# A nanobody against an HPt domain

The binder covers a largely helical face of an HPt domain-containing protein from Rhizobiales bacterium UBA3134. This surface combines nonpolar side chains, scattered charges and a loop bearing a phenylalanine.

Target sequence: MEYSMIELDVLDRNTFGDRQLRDEVLGLFRQQSLELMARLEATTSATDWKISAHKLKGSALGIGAQTVAQLAAQVEQAFFSDNLSSRDAALAPLRRAVEATNREISGLLA

Starting nanobody: EVQLVESGGGLVQAGGSLRLSCAASGFTFGPIVMTWYRQAPGKEREWVAAIKDDGRTKYADSVKGRFTISRDNSKNTVYLQMNSLKPEDTAVYYCNVFLRRRGEIEGYYWGQGTQVTVSS

Folding the sequences together gives this model.
Amino acid sequence: MEYSMIELDVLDRNTFGDRQLRDEVLGLFRQQSLELMARLEATTSATDWKISAHKLKGSALGIGAQTVAQLAAQVEQAFFSDNLSSRDAALAPLRRAVEATNREISGLLA
Amino acid sequence: EVQLVESGGGLVQAGGSLRLSCAASGFTFGPIVMTWYRQAPGKEREWVAAIKDDGRTKYADSVKGRFTISRDNSKNTVYLQMNSLKPEDTAVYYCNVFLRRRGEIEGYYWGQGTQVTVSS
């Protein structure tokens, strides 16, 4: 059972213990992850699929969101499908992990 | 728009040195934190070193004393000087940049990586 989507020691390391920087990085991830998920769900391009998954993986690594990073890596390596049902199934685990991570971010920023 | 270009990778014998560069361009603000990561085949991406815009640096224990990160703010470029290289340093090295926000989100950006291969 996971107790946190964000590894706080990784986040602290990456932000040099700077609280203001930590909050900025978290806010940026929350916004970017939503934009990238929307692109993955809407894209008609295999190239845009890979680029969007790659960017989400990188952003997640930056804040210590290991589960999002791992699932984004799997999406990045998956074949792009025009079939909406197959795409939704492929993205469902990643979508849930992004939502859970962003809930934690909202709590940290409150 | 934002571009990161890593360079300086290559093949080198154990004990040798390489200097990696990561040039950042296409942004409204300067980089706040520039970071090197690496990923060896079959392994998770590993944080290596980071430098903040105020000059502070941090290193992974595995590279302390062998690697030095530095930056040239006039060129928005970060460097990783790698000395006393070991076969376990073999990996693709990735640069990462976190940019300061100004009304628009300018978040994390990654390069495509540069291969470093250390032969025994």

Numbering runs sequentially along each chain, without an antibody numbering scheme. All structures and effects on binding come from prediction and scoring of the complex, not from measurement. Each step mutates the template, the best design so far, and is compared with it.

## CDR3 and the helical face

Problem 1. What do F98V and G107A do together in CDR3?

Solution. The pair underperforms in silico. Binder Phe98 spans target Leu21, Val25 and Leu28, whereas valine reaches only Val25. Position 107 stays marginal, and binder Arg56 loses its hydrogen bond to the target's Phe16 backbone. Reduced nonpolar coverage is a plausible cause, though neither mutation is tested alone.

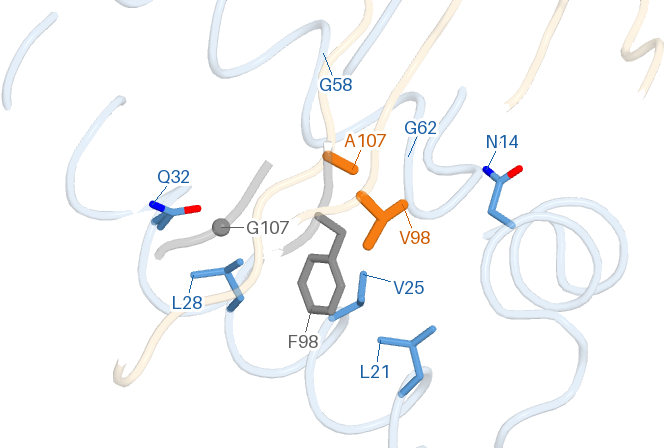
F98V and G107A near target Leu21, Val25 and Leu28, with old side chains gray, new ones orange and target residues blue. Dashes in these pictures mark polar contacts in a single prediction; the discussion ignores those that don't recur across predictions.

## Around the target's Phe16 loop

Problem 2. How does K58R fare in CDR2?

Solution. It performs on a par with the template in silico. Arginine keeps lysine's contact with target Phe16 and adds a salt bridge and a backbone hydrogen bond to Asp12. These may repay little if they are exposed to water. Lys58 stays.

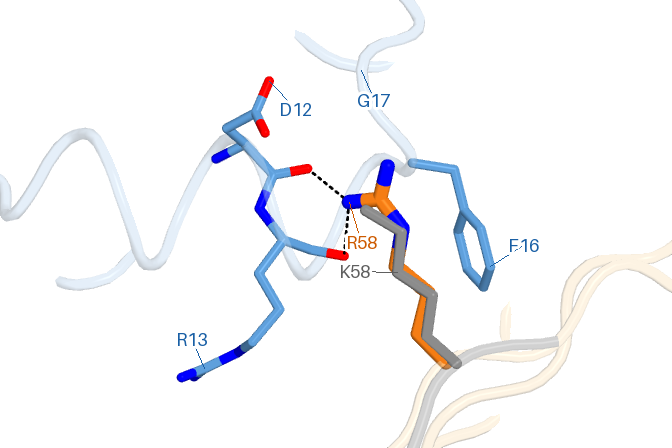
K58R with target Asp12 and Phe16.

Problem 3. What follows from the neighboring mutation T57Y?

Solution. The computed result is essentially unchanged. Threonine and tyrosine both merely graze target Phe16, so the ring seems to find little to do. Binder Tyr108 gains contacts with target Asn14 and Leu61, but the template keeps Thr57.

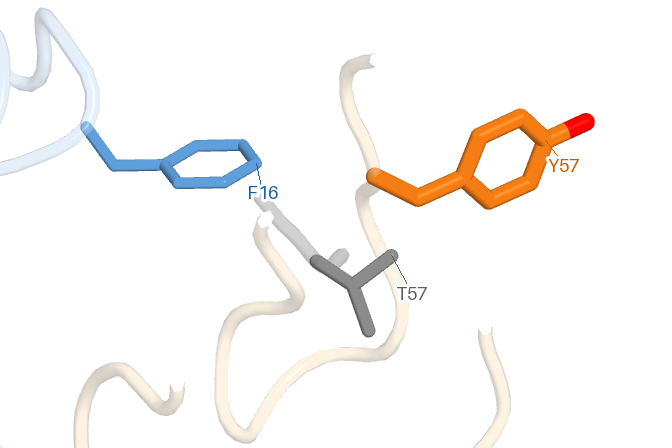
T57Y beside target Phe16.

Problem 4. What is the effect of K52T in CDR2?

Solution. The variant holds level in silico and is not adopted. Binder Lys52 lies against target Phe16 and forms a salt bridge with Asp18; threonine keeps only Phe16. The pose shifts, and binder Ile105 picks up target Phe29 and Ser59. The salt bridge appears dispensable, or else these contacts compensate.

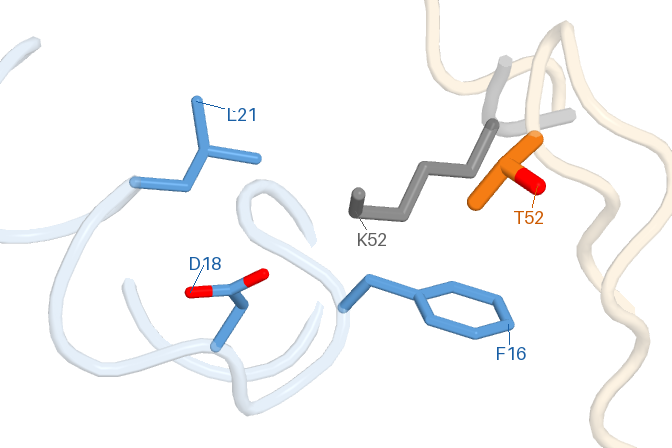
K52T with target Phe16 and Asp18.

Problem 5. How does V33F in CDR1 compare?

Solution. It underperforms in silico. The ring retains valine's contact with target Phe16 and adds Leu21, while binder Lys52 parts from target Asp18. Step 4 tolerates that loss, so an awkward fit of the ring may matter more.

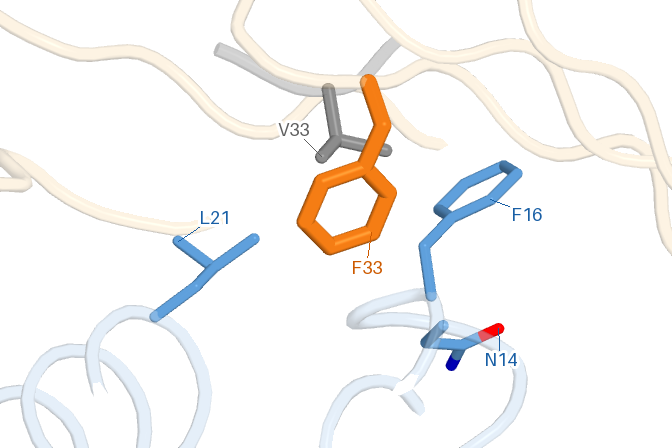
V33F with target Phe16 and Leu21.

Problem 6. Back in CDR2, what does K52F do?

Solution. This mutation underperforms badly in silico. Lysine's contacts with target Phe16 and Asp18 give way to a complex that cannot be placed reliably. Since threonine is tolerated, the rigid ring's bulk is a likelier cause than the missing charge.

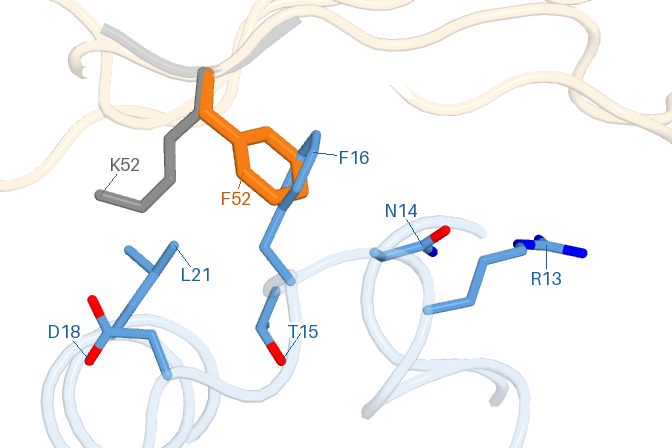
K52F laid onto the template's pose, near target Phe16 and Asp18.

Problem 7. What happens with V33L?

Solution. Leucine underperforms valine in silico, although both touch target Phe16. Binder Arg56 loses its hydrogen bond to that residue's backbone, and binder Lys58 gains one. The contacts offer no clear explanation, and Val33 stays.

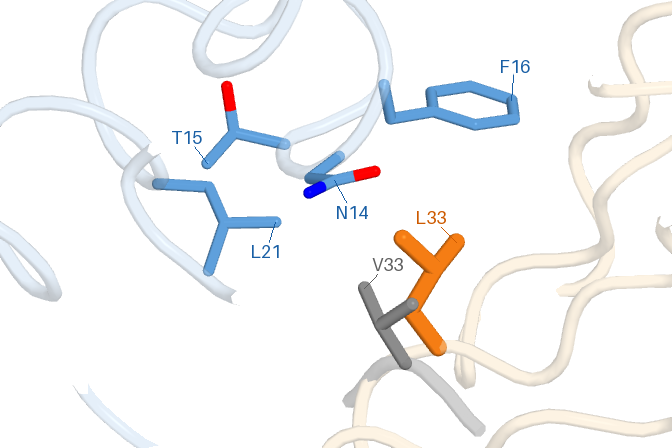
V33L near target Phe16 and Leu21.

## Across the loop and the helices

Problem 8. What comes of pairing V33I with F98Y?

Solution. Together they outperform the template in silico, and both are carried forward. Binder residue 33 moves from target Phe16 to Leu21. Tyr98 keeps phenylalanine's contacts with target Leu21 and Val25 and trades Leu28 for Glu24, to which it forms a hydrogen bond.

Isoleucine preserves valine's branching near the backbone, which may suit this site, and tyrosine adds polarity without giving up the ring. The credit cannot be divided between them.

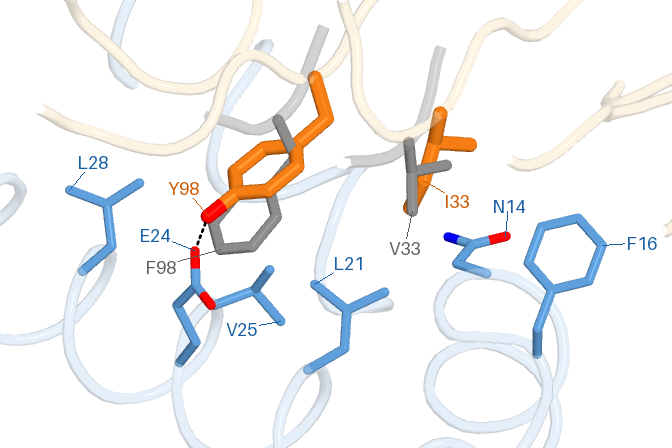
V33I and F98Y with target Phe16, Leu21, Glu24 and Val25.

Problem 9. How do A50V and T57V fare in CDR2?

Solution. In silico they underperform by a wide margin, and no dependable pose emerges. Binder Ala50 sits against target Phe16, while Thr57 only brushes it. Because position 57 accepts tyrosine in step 3, crowding at 50 is the likelier cause, though unproven.

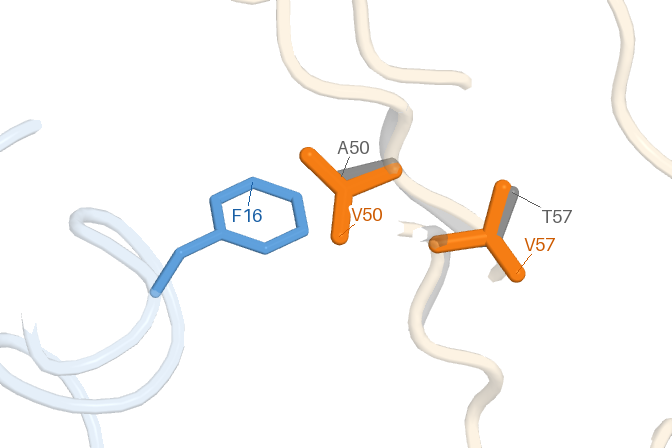
A50V and T57V laid onto the template's pose, beside target Phe16.

Problem 10. What do E106F and Y108I do in CDR3?

Solution. The combination heavily underperforms in silico. Position 106 stays peripheral, skimming target Leu28 instead of Gln32. Residue 108 leaves target Gly62 for Leu28, and binder Tyr98 loses Leu21 and its hydrogen bond to Glu24. The added nonpolar groups seem to rearrange CDR3's contacts unproductively.

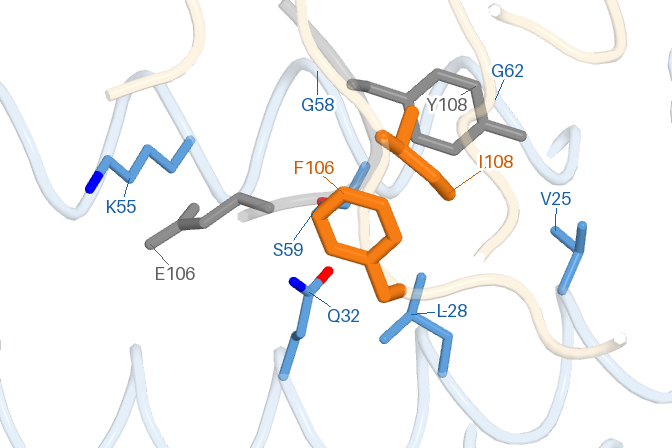
E106F and Y108I with target Leu28, Gln32 and Gly62.

Problem 11. What is the result of K58W?

Solution. Tryptophan underperforms in silico. Lysine lies along target Arg13 and Phe16; the indole meets Phe16, Asp18 and Leu21 and forms a hydrogen bond with Asp18. The pose shifts, however, and binder Glu44 loses its hydrogen bonds to target Gln66 and Gln70. The local gain may come at the expense of the wider fit.

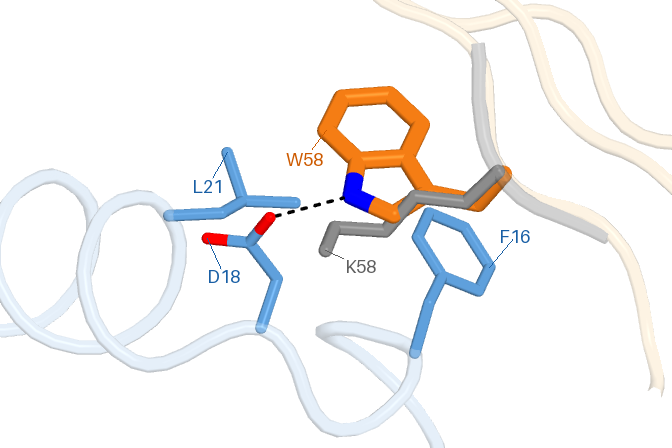
K58W with target Phe16, Asp18 and Leu21, the old binder laid onto the new pose.

Problem 12. How does I51S in CDR2 combine with Y108I?

Solution. This variant underperforms the template in silico. Either residue at 51 scarcely reaches target Phe16. Residue 108 moves from target Gly62 to Ser59, and binder Tyr98 again loses Leu21 and its Glu24 bond. Y108I is common to steps 10 and 12, making it a suspect, but it never appears alone.

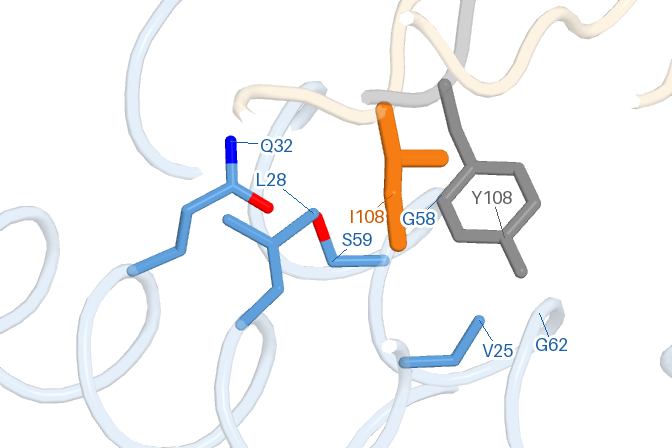
Y108I with target Ser59 and Gly62.

Problem 13. What does A50I do on its own?

Solution. It severely underperforms in silico. Alanine's methyl group rests against target Phe16, whereas isoleucine yields no trustworthy complex. Together with step 9, this suggests too little room for a branched side chain.

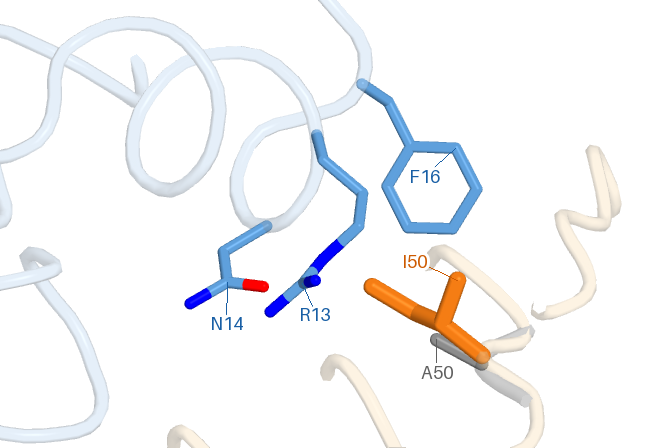
A50I laid onto the template's pose, near target Asn14 and Phe16.

## Along CDR3

Problem 14. What changes with Y108Q?

Solution. Glutamine outperforms tyrosine in silico and joins the template. The ring's contact with target Gly62 is replaced by a hydrogen bond to the Gly58 backbone. Glycine leaves the helix backbone accessible, which plausibly suits a slender amide.

Binder Trp47 also gains a hydrogen bond to target Asn14, and binder Arg45 meets Leu61. Binder Tyr98 loses its Glu24 bond here too, so that loss alone cannot explain steps 10 and 12.

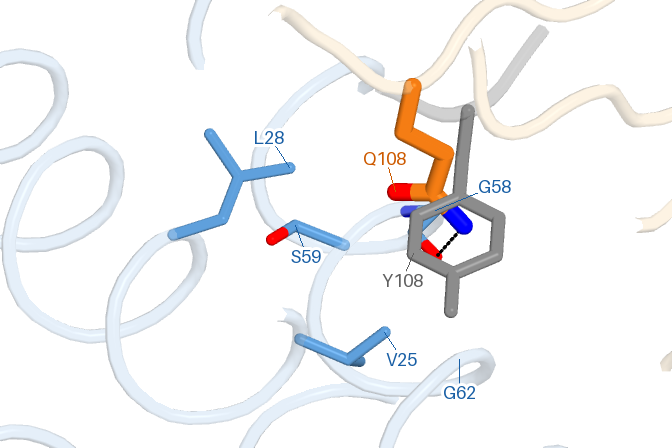
Y108Q with target Gly58 and Gly62.

Problem 15. How does I105N compare?

Solution. The mutant underperforms sharply in silico. Binder Ile105 covers target Leu21, Glu24 and Val25, while asparagine makes no lasting contact. A polar amide is probably a poor replacement on this largely nonpolar patch.

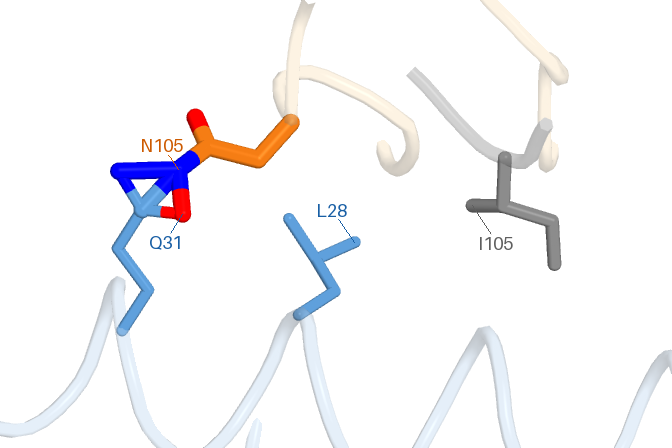
I105N near target Leu28 and Gln31, the old binder laid onto the new pose.

Problem 16. What happens when I32V in CDR1 accompanies R100L?

Solution. The pair greatly underperforms in silico, leaving the pose unresolved. In the template, binder Ile32 touches target Leu21 and binder Arg100 forms a salt bridge with Glu24. Valine shortens the reach and leucine removes the charge; either or both could be responsible.

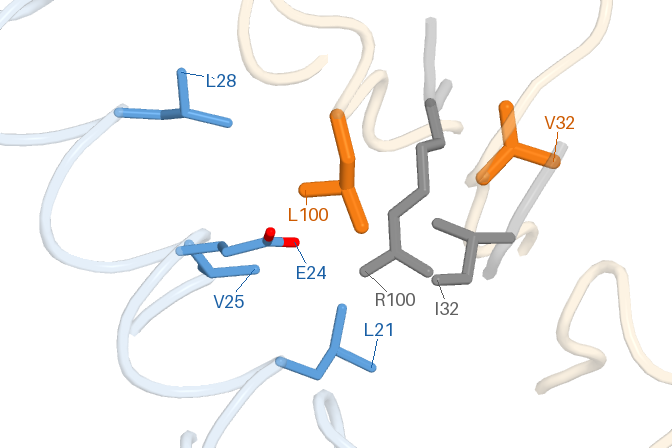
I32V and R100L with target Leu21 and Glu24.

## CDR2 beside Arg13 and Phe16

Problem 17. What is the effect of K58N?

Solution. Asparagine outperforms lysine in silico and is kept. Lysine lies against target Arg13 and Phe16; asparagine retains Phe16 and forms a hydrogen bond with the Arg13 backbone. Binder Thr35 gains a hydrogen bond to target Asn14, while binder Lys52 loses the Asp18 salt bridge regained in step 14. A compact amide may fit here better than the longer or bulkier side chains tried.

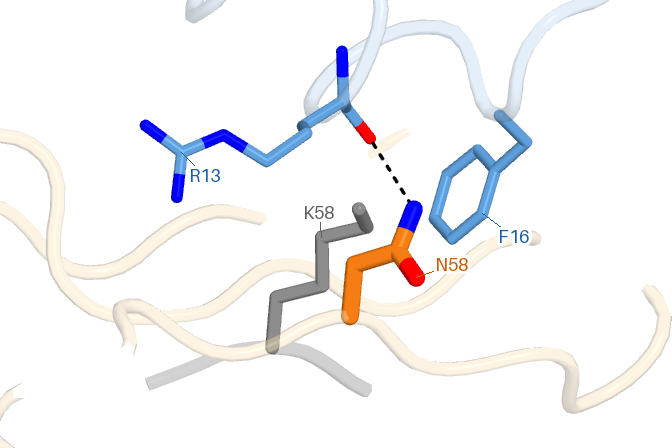
K58N with target Arg13 and Phe16.

Problem 18. What do K52E and G107A do together?

Solution. They underperform drastically in silico, with no credible docking. In the template, binder Lys52 touches target Phe16 and Leu21, and Gly107 only skims Leu28. Glutamate may be repelled by target Asp18, or alanine may restrict CDR3, since G107A also features in step 1. The causes remain unseparated.

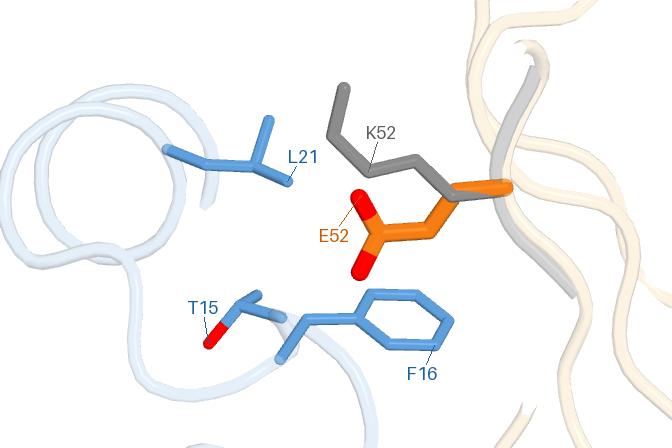
K52E laid onto the template's pose, near target Phe16 and Leu21.

## What the target wants

The best design is the template from step 17, carrying V33I, K58N, F98Y and Y108Q. It far outperforms the starting nanobody in silico, and its interface is predicted with confidence.

Final sequence: EVQLVESGGGLVQAGGSLRLSCAASGFTFGPIIMTWYRQAPGKEREWVAAIKDDGRTNYADSVKGRFTISRDNSKNTVYLQMNSLKPEDTAVYYCNVYLRRRGEIEGQYWGQGTQVTVSS

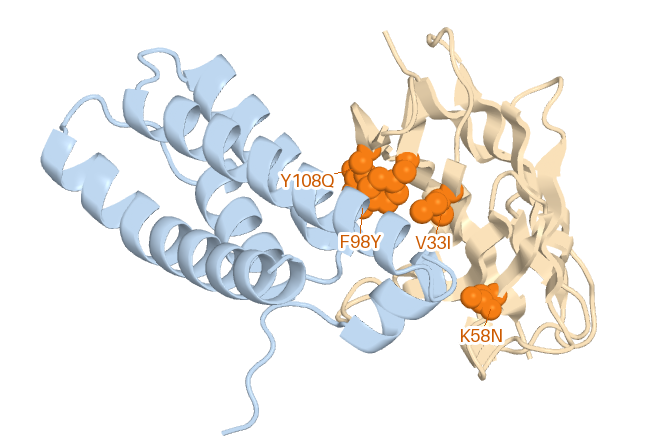
The final complex, with the target pale blue, the binder pale orange and side chains that differ from the start as orange spheres.

Around target Phe16, the predictions favor a small binder Ala50 and a compact Asn58 that bonds to the Arg13 backbone. Binder Lys52 and Arg56 also lie against the ring, though threonine is tolerated at 52. Nearby, binder Thr35 and Trp47 form hydrogen bonds with target Asn14.

Over target Leu21, Val25 and Leu28, they favor nonpolar cover from binder Ile33, Ile105 and the Tyr98 ring, with Arg100 pairing with target Glu24 alongside. At target Gly58 and Gly62, the preferred designs offer backbone hydrogen bonds, finally from binder Gln108 and Trp110 to Gly58 and from Tyr98 to Gly62.

The predictions disfavor branched residues at binder position 50, large rings at 33, 52 or 58, leucine at 33 and asparagine at 105. Val98, Ala107, Ile108, Glu52 and Leu100 warrant caution, although each is tested only in combination. Overall, the models favor side chains sized to their site over added bulk or extra salt bridges.